The target is a polyketide cyclase from Leptospira.

Target sequence: MWEFTYDTKVDGVSAEELWKARADVANWPKWDEGLLWTKIEGPAVVGTVFDLKPKDGPKVKVRITEAESPFVLGDETSLPGAKMKFLHFFRDVKGGTEVKVELSIRGPLGFLWKKIIGEEQARNMEMEIRTFADFVRKAKK

Starting binder sequence: QDFSFSDARLEELAELFLNLAFNSGNPETAKERLREAFFEIIASNDFDPKSREELMEILELAEAAIDFIYRFLYSLRR

Computed backbone of the complex, before any changes:
């Protein structure tokens, strides 16, 4: 199993605001420039499976694994020979929200998917969190 | 699942895979070249039976991953 953890603080938004925006899977393409589209039927609750089409990749299926507002949202993508999981944690603090992301890849090809996807996801994590938070902050006016 | 190989060996296998997956032009050629490279690695080294079995397992799973990657590469041409 390969794991990566990133912690940061974002200003001017609450844990509930961030959680609700991330749970709104249908609107991910509005702030995630790497996505062409998402397709979800119904709310993002534990066990929900949705389709995600990256601009630069094949359509994948993603399963919601944790959904406890406003504290945690988890999702898991099935890859050939591996599973990639994101856990987003949100905690209110003075002036904003602490965000922790745990990224993991498990399975027999985990060493491979680490190189193909995992390391790039880790390198881009800060920018993606900042872009997401900026979108939420702008939308709350 | 952990394989018995060192991190350095697994890194070499991953780099080999990436090179063949992205430079072969189509999934059938990529799989053929990957298979040939794995058999050459086995022939050129004195692996014990467990390690050879693990290499064959990696190859089988990696061939399945090549079709996934080529859908990705095909999408990029759009």
């Amino acid at each position: 199993m390969w794991e990566f953890t990133y912690d940061t603080k974002v200003d001017g938004v609450s844990a509930e605001e961030l959680w609700k925006a991330r749970a709104d899977v249908a609107n991910w393409p509005k702030w995630d420039e790497g996505l062409l589209w998402t397709k979800i039927e119904g709310p993002a609750v534990v066990g929900t499976v949705f389709d995600l089409k990256p601009k630069d990749g094949p359509k994948v299926k993603v399963r919601i694994t944790e959904a406890e507002s406003p504290f945690v949202l988890g999702d898991e993508t099935s890859l050939p020979g591996a599973k990639m999981k994101f856990l987003h944690f949100f905690r209110d603090v003075k002036g904003g929200t602490e965000v922790k992301v745990e990224l993991s890849i498990r399975g027999p090809l985990g060493f491979l998917w680490k190189k193909i996807i995992g390391e790039e996801q880790a390198r881009n994590m800060e920018m993606e969190i900042r872009t997401f938070a900026d979108f939420v902050r702008k939308a709350k006016k | 699942q952990d394989f018995s190989f060192s991190d350095a060996r697994l890194e070499e296998l991953a780099e080999l895979f990436l090179n063949l997956a992205f430079n072969s032009g189509n999934p059938e050629t990529a799989k053929e070249r990957l298979r040939e490279a794995f058999f050459e690695i086995i022939a050129s080294n004195d692996f014990d039976p467990k390690s050879r079995e693990e290499l064959m397992e990696i190859l089988e799973l990696a061939e399945a991953a090549i079709d996934f990657i080529y859908r990705f590469l095909y999408s990029l041409r759009r």

Every structure and every effect on binding described here comes from computation, and none from experiment.

## Ala14 to Ile

What happens when Ala14, in the binder's first helix, becomes Ile?

Prediction: The effect is negative, and the starting design remains the incumbent. Alanine rests against the target's Phe111, whereas the mutant cannot be placed on the target with confidence. A bulky, branched side chain may not fit where a methyl group sat.

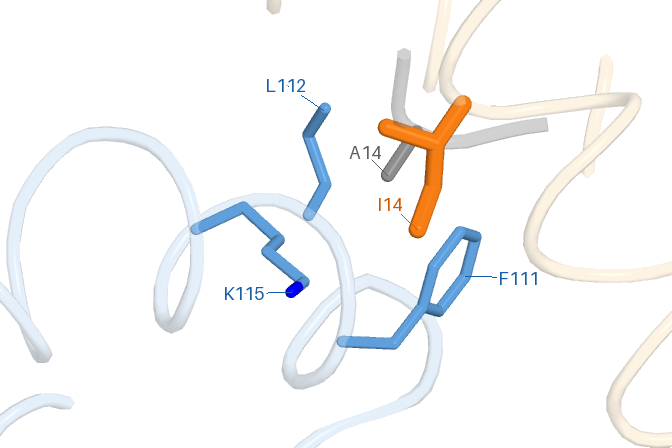
Binder Ala14 to Ile, with the old side chain in gray, the new one in orange, and target Phe111, Leu112 and Lys115 in blue. Only one of the repeated predictions is pictured each time, with dashes for its possible hydrogen bonds; the text counts only contacts that most of the models share.

## Gln1 to Leu and Ala62 to Arg

How does the binder fare with Gln1 to Leu in its opening loop and Ala62 to Arg in its third helix?

Prediction: The pair has a negative effect and is dropped. Gln1 only grazes target Gly107 and Pro108, and Ala62 grazes target Leu109. The mutant has no reliable modelled arrangement. Arginine may be unwelcome beside a nonpolar patch, but either edit could be responsible.

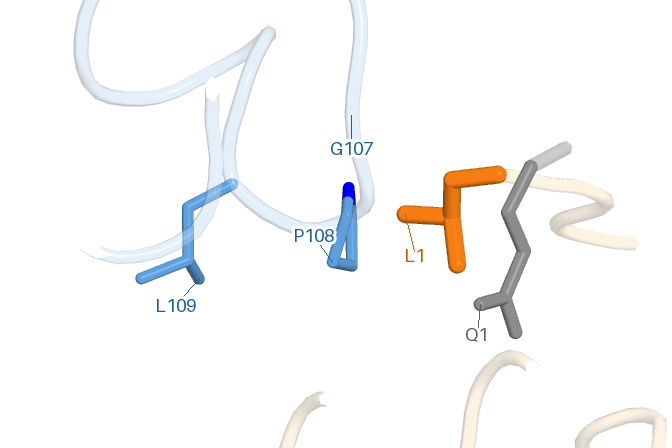
Binder Gln1 to Leu, near target Gly107, Pro108 and Leu109.

## Ile69 to Leu

Does it matter if Ile69, in the binder's third helix, becomes its isomer Leu?

Prediction: The effect is positive, and this mutant becomes the incumbent. Isoleucine hardly reaches target Trp113 and Ile116, while leucine settles against both. Moving the branch one carbon farther from the backbone probably puts the same nonpolar bulk where the target helix can meet it.

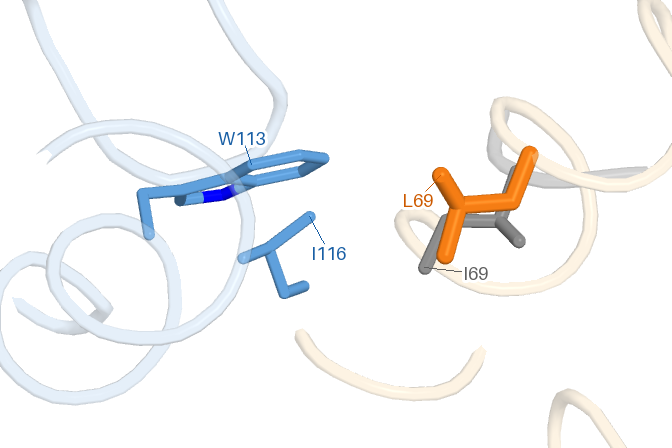
Binder Ile69 to Leu, beside target Trp113 and Ile116.

## Ala14 to Ile, with Leu69 present

Now that the binder carries Leu69, what does Ala14 to Ile do?

Prediction: It has a strongly negative effect, so Ala14 stays. Alanine's contact with target Phe111 again gives way to an uncertain placement of the whole binder. A loss on both backgrounds suggests that the first helix has little spare room here.

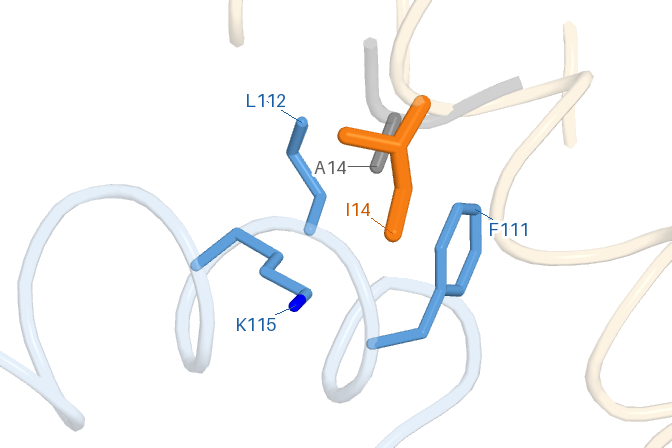
Binder Ala14 to Ile, facing target Phe111, Leu112 and Lys115.

## Ser4 to Asp

What follows from Ser4 to Asp, which adds a charge to the binder's opening loop?

Prediction: The result is negative, and Ser4 is retained. Neither residue holds a lasting contact with the target. Elsewhere, binder Leu13 meets target Phe111 and binder Ala64 meets target Pro80, but binder Leu61 leaves target Pro108. Binder Glu11 also comes close to target Glu119, and repulsion between these acids may contribute to the loss.

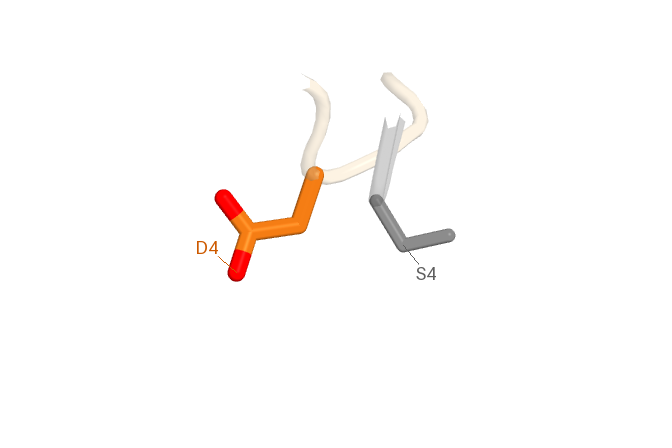
Binder Ser4 to Asp, with no target residue near enough to draw.

## Leu10 to Gln

Suppose Leu10, in the binder's first helix, becomes Gln: which way does modelled binding move?

Prediction: It moves in the negative direction, and the edit is discarded. Both side chains lie against target Phe111, but a polar amide is probably a poorer partner for that ring. The mutant loses despite a new hydrogen bond from binder Asp2 to the backbone of target Met1, and a new contact between binder Leu13 and target Phe111.

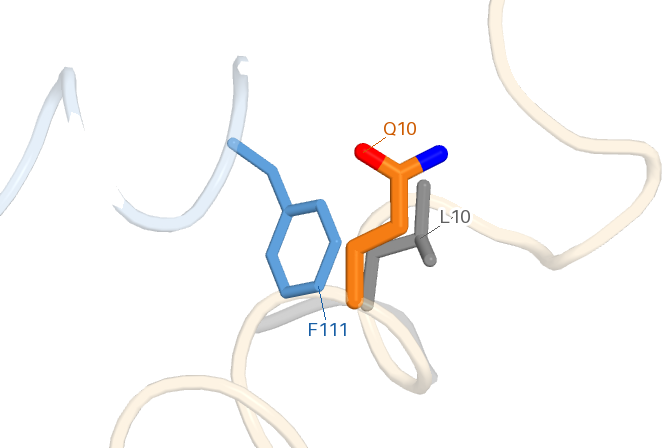
Binder Leu10 to Gln, next to target Phe111.

## Phe68 to Leu

What comes of Phe68 to Leu, an exchange of nonpolar residues in the binder's third helix?

Prediction: The effect is large and negative, leaving the incumbent in place. The phenylalanine ring spans target Pro58, Val60, Leu79, Pro80 and Trp113, linking loops, strands and a helix. With leucine, no trustworthy complex emerges. The smaller side chain presumably lacks the reach and flat face to fill this hollow.

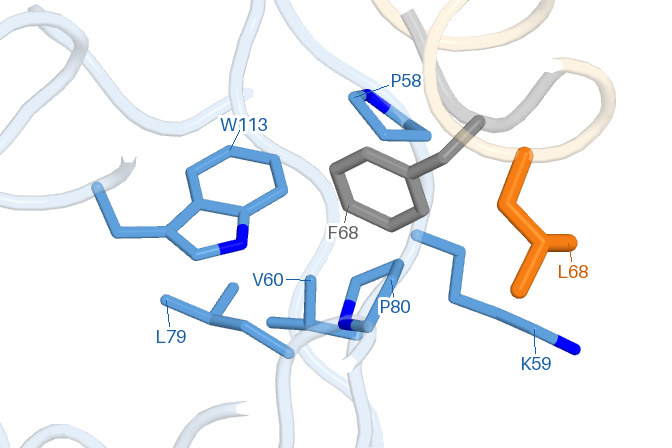
Binder Phe68 to Leu, among target Pro58, Val60, Leu79, Pro80 and Trp113.

## Leu69 to Met

How does the binder's third helix respond to Leu69 to Met?

Prediction: The effect comes out negative, so Leu69 is kept. Leucine engages both Trp113 and Ile116 of the target, while methionine holds only Ile116. Together with the isoleucine result, this suggests that shape matters here as well as nonpolar character.

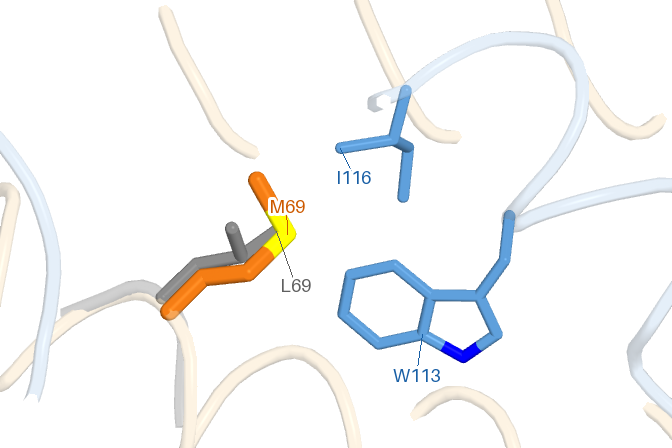
Binder Leu69 to Met, alongside target Trp113 and Ile116.

## Phe17 to Met

And what if Phe17, in the binder's first helix, becomes Met?

Prediction: A strongly negative effect rules this edit out. In the incumbent the ring leans on target Leu112, but the mutant's position on the target is uncertain. A rigid ring may brace this part of the interface in a way that a slender, flexible chain cannot.

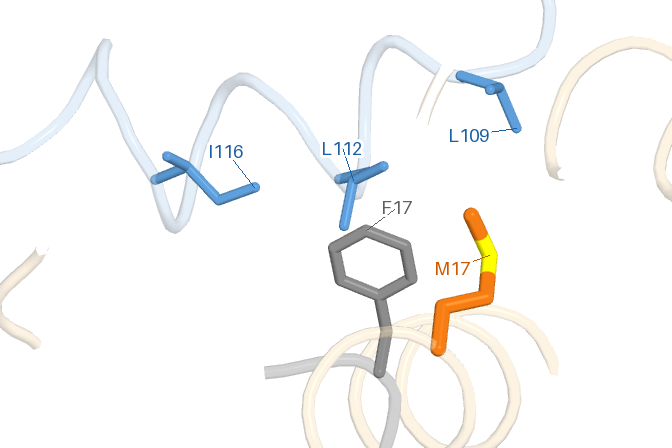
Binder Phe17 to Met, near target Leu109, Leu112 and Ile116.

## Leu18 to Phe and Ala65 to Val

What happens when two binder side chains grow, Leu18 to Phe in the first helix and Ala65 to Val in the third?

Prediction: Their joint effect is negative, and the incumbent stands. Leu18 sits against target Ile116, whereas phenylalanine finds no consistent partner. Ala65 only skims target Pro80, Leu109 and Trp113, while valine presses on target Pro80, Leu112 and Trp113. Meanwhile binder Phe68 loses target Leu79, and binder Leu69 loses target Trp113. This mutant alone cannot divide the blame between its edits.

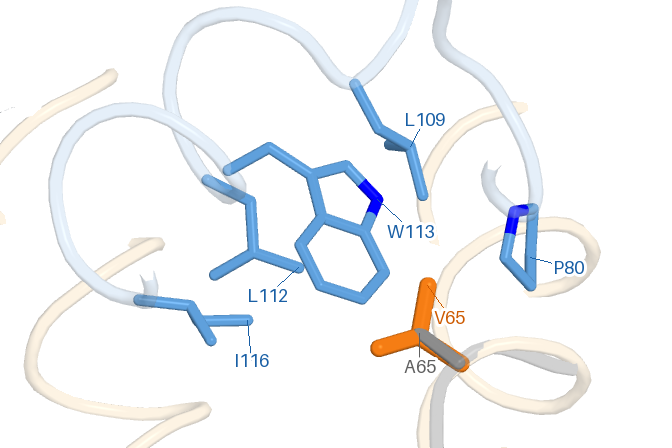
Binder Ala65 to Val, with target Pro80, Leu109, Leu112, Trp113 and Ile116.

## Ala65 to Leu and Phe68 to Val

What if bulk shifts along the binder's third helix, through Ala65 to Leu and Phe68 to Val?

Prediction: The net effect is negative, and neither edit is adopted. Leu65 turns alanine's faint contacts with target Pro80, Leu109 and Trp113 into full ones and adds target Leu112. Val68, however, keeps only target Pro80 from the ring's broad footprint. Binder Glu15 gains a salt bridge to target Lys115, while binder Leu69 loses target Trp113. The gains probably fall short of replacing the ring.

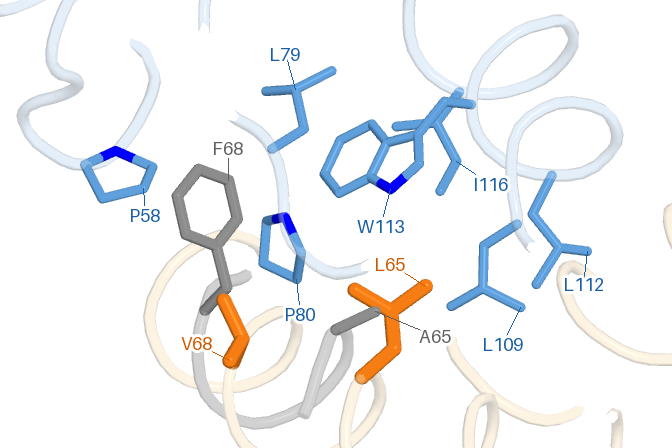
Binder Phe68 to Val and Ala65 to Leu, amid target Pro58, Leu79, Pro80, Leu109, Leu112 and Trp113.

## Leu61 to Ile

What does the isomer swap Leu61 to Ile do in the binder's third helix?

Prediction: Its effect is sharply negative, and Leu61 remains. Leucine nestles against the target loop residues Gly81, Pro108 and Leu109, while the mutant yields no dependable placement. Branching next to the backbone may crowd these loops or suit the binder's helix less well.

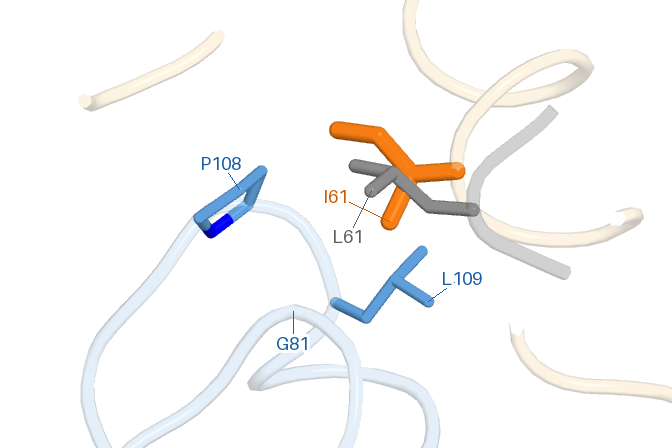
Binder Leu61 to Ile, beside target Gly81, Pro108 and Leu109.

## Ala64 to Val

One turn along the same binder helix, how does Ala64 to Val fare?

Prediction: The effect is positive, and Val64 joins Leu69 in the incumbent. Alanine just brushes target Pro80, whereas valine makes firm contact, plausibly because its extra methyl groups reach the nonpolar proline ring. Farther away, binder Leu13 meets target Phe111 and binder Glu15 forms a salt bridge with target Lys115, which may also help.

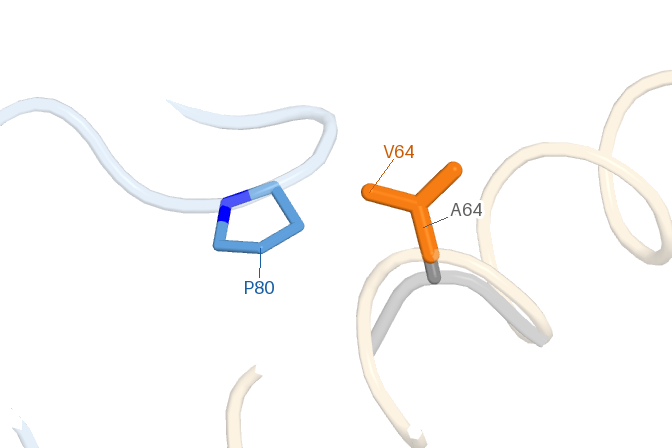
Binder Ala64 to Val, next to target Pro80.

## Leu18 to Phe

What does Leu18 to Phe, in the binder's first helix, do by itself?

Prediction: The effect is strongly negative, so leucine stays. Leu18 now lies against target Lys115 and Ile116, while phenylalanine manages only a glancing touch on Ile116. Binder Leu13 also loses target Phe111, and binder Leu61 loses target Gly81. The ring seems to fit poorly enough to disturb how the binder sits.

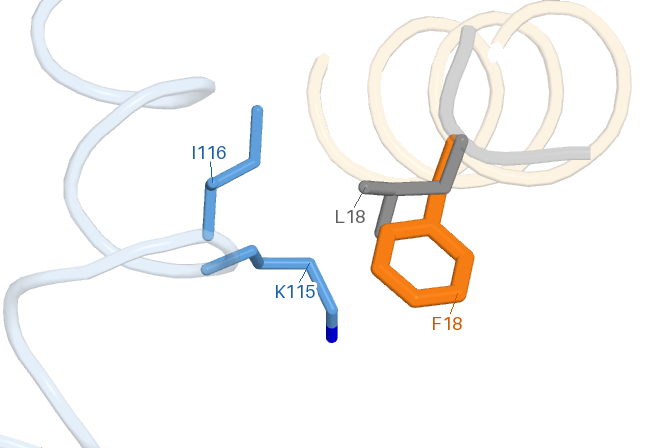
Binder Leu18 to Phe, by target Lys115 and Ile116.

## Ala65 to Val and Phe72 to Val

Where does pairing Ala65 to Val with Phe72 to Val, both in the third helix, leave the binder?

Prediction: The combined effect is positive, and both edits enter the incumbent. Position 65 trades target Pro80 for target Leu112 and Trp113. Position 72 gives up target Asp56, Gly57 and Pro58 and only lightly touches target Lys53. Binder Phe3 gains target Phe111 as binder Leu13 loses it, and binder Leu61 parts from target Gly81 and Pro108. A closer fit to the target helix may outweigh the lost loop contacts, but neither edit can be credited alone.

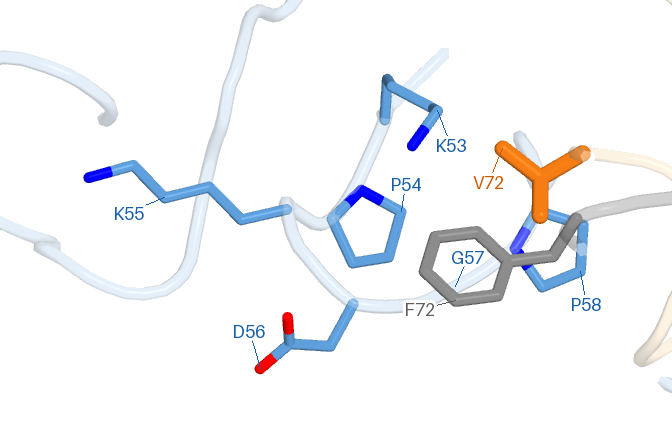
Binder Phe72 to Val, near the target stretch from Lys53 to Pro58.

## Leu10 to Gln, with the valines present

With those valines in place, what does Leu10 to Gln do in the binder's first helix?

Prediction: This time the negative effect is large, and Leu10 is retained. Glutamine still meets target Phe111, as leucine does, but binder Ala14 and Val65 both lose target Leu112. Contacts gained by binder Leu61 with target Pro108 and binder Val64 with target Pro80 do not compensate. Both glutamine mutants point to a preference for a nonpolar residue here.

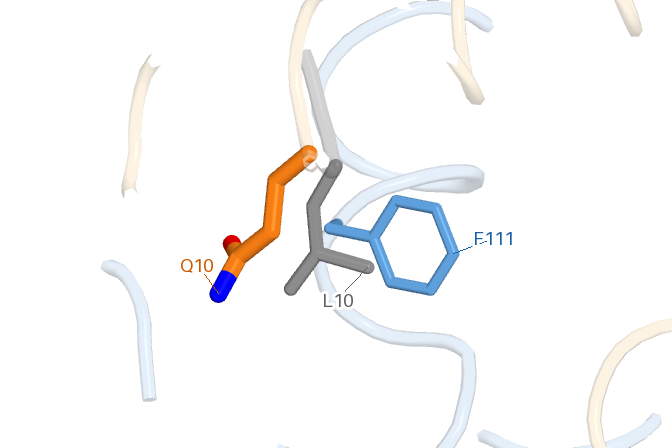
Binder Leu10 to Gln, shown with target Phe111.

## Phe5 to Leu and Ser75 to Leu

What is the effect of Phe5 to Leu in the binder's opening loop, together with Ser75 to Leu in its third helix?

Prediction: It is negative, and the incumbent is unchanged. Neither position keeps hold of the target before or after. Binder Val72 settles against target Lys53, while binder Val65 loses target Leu112. These indirect shifts do not clearly explain the result.

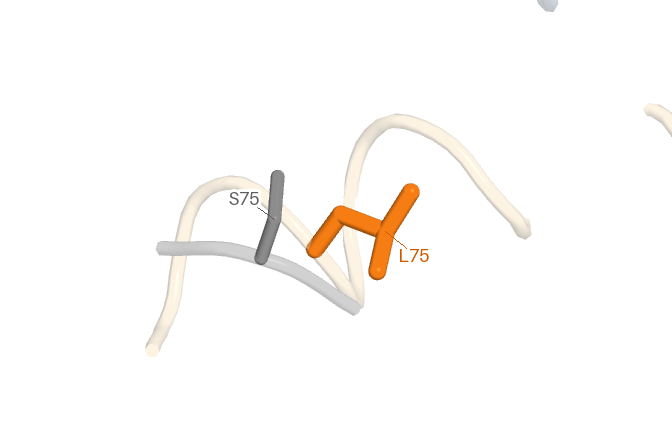
Binder Ser75 to Leu, with no target residue close enough to show.

## Phe3 to Leu

How does Phe3 to Leu, in the same opening loop, affect the binder?

Prediction: The effect is strongly negative, and Phe3 stays. The ring covers target Pro108 and Phe111, while leucine holds only Phe111. Binder Ala14, Phe17 and Phe68 lose target Leu112, Ile116 and Leu79, respectively, although binder Leu61 gains target Pro108 and binder Val64 gains target Pro80. The ring may anchor one edge of the interface and so help seat the rest.

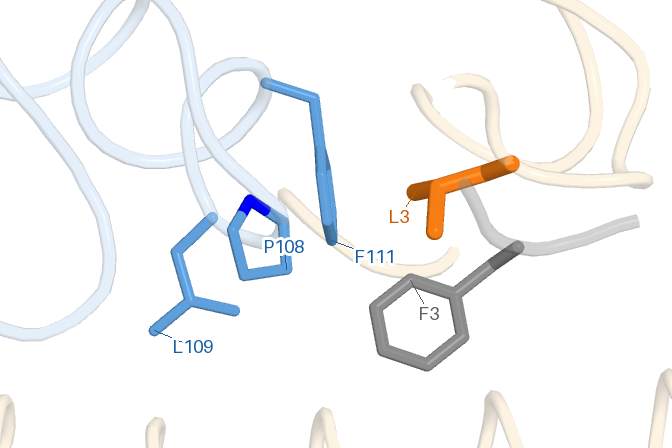
Binder Phe3 to Leu, near target Pro108, Leu109 and Phe111.

## What the target wants

The best design overall carries Ala64 to Val, Ala65 to Val, Ile69 to Leu and Phe72 to Val. Relative to the start, their predicted effect on binding is large and positive, and the interface is modelled with confidence.

Final binder sequence: QDFSFSDARLEELAELFLNLAFNSGNPETAKERLREAFFEIIASNDFDPKSREELMEILELAEVVIDFLYRVLYSLRR

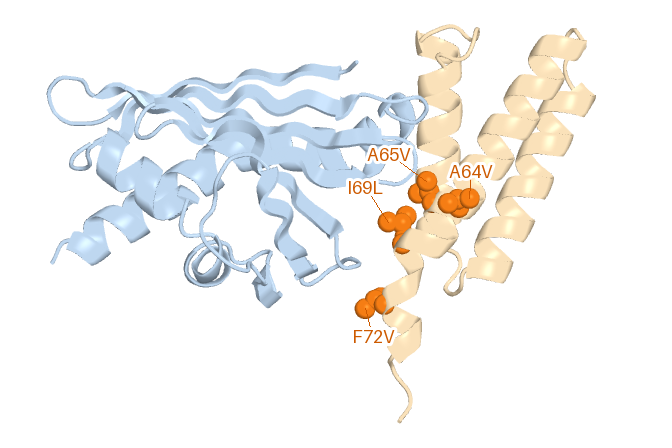
The whole final complex, with the target in pale blue, the binder in pale orange and the side chains that differ from the start as orange spheres.

The predictions favor a closely fitted nonpolar surface over the target's Pro108, Leu109, Phe111, Leu112, Trp113 and Ile116, extending to its Pro58, Leu79 and Pro80. On the binder, they favor aromatic rings at positions 3, 17 and 68, leucines at 10, 18, 61 and 69, and a small alanine at 14. Valine is favored at 64, although its contact with target Pro80 does not persist in the final model, and at 65 and 72 as a pair. Binder Glu11 forms modelled salt bridges with target Lys114 and Lys115, and binder Glu15 with target Lys115, but no edit tests their value.

The predictions disfavor extra bulk at binder positions 14 and 18, a polar amide at 10, an acid at 4, and loss of the rings at 3, 17 or 68. Even similar side chains are not interchangeable: leucine is preferred to isoleucine at 61, and to both isoleucine and methionine at 69.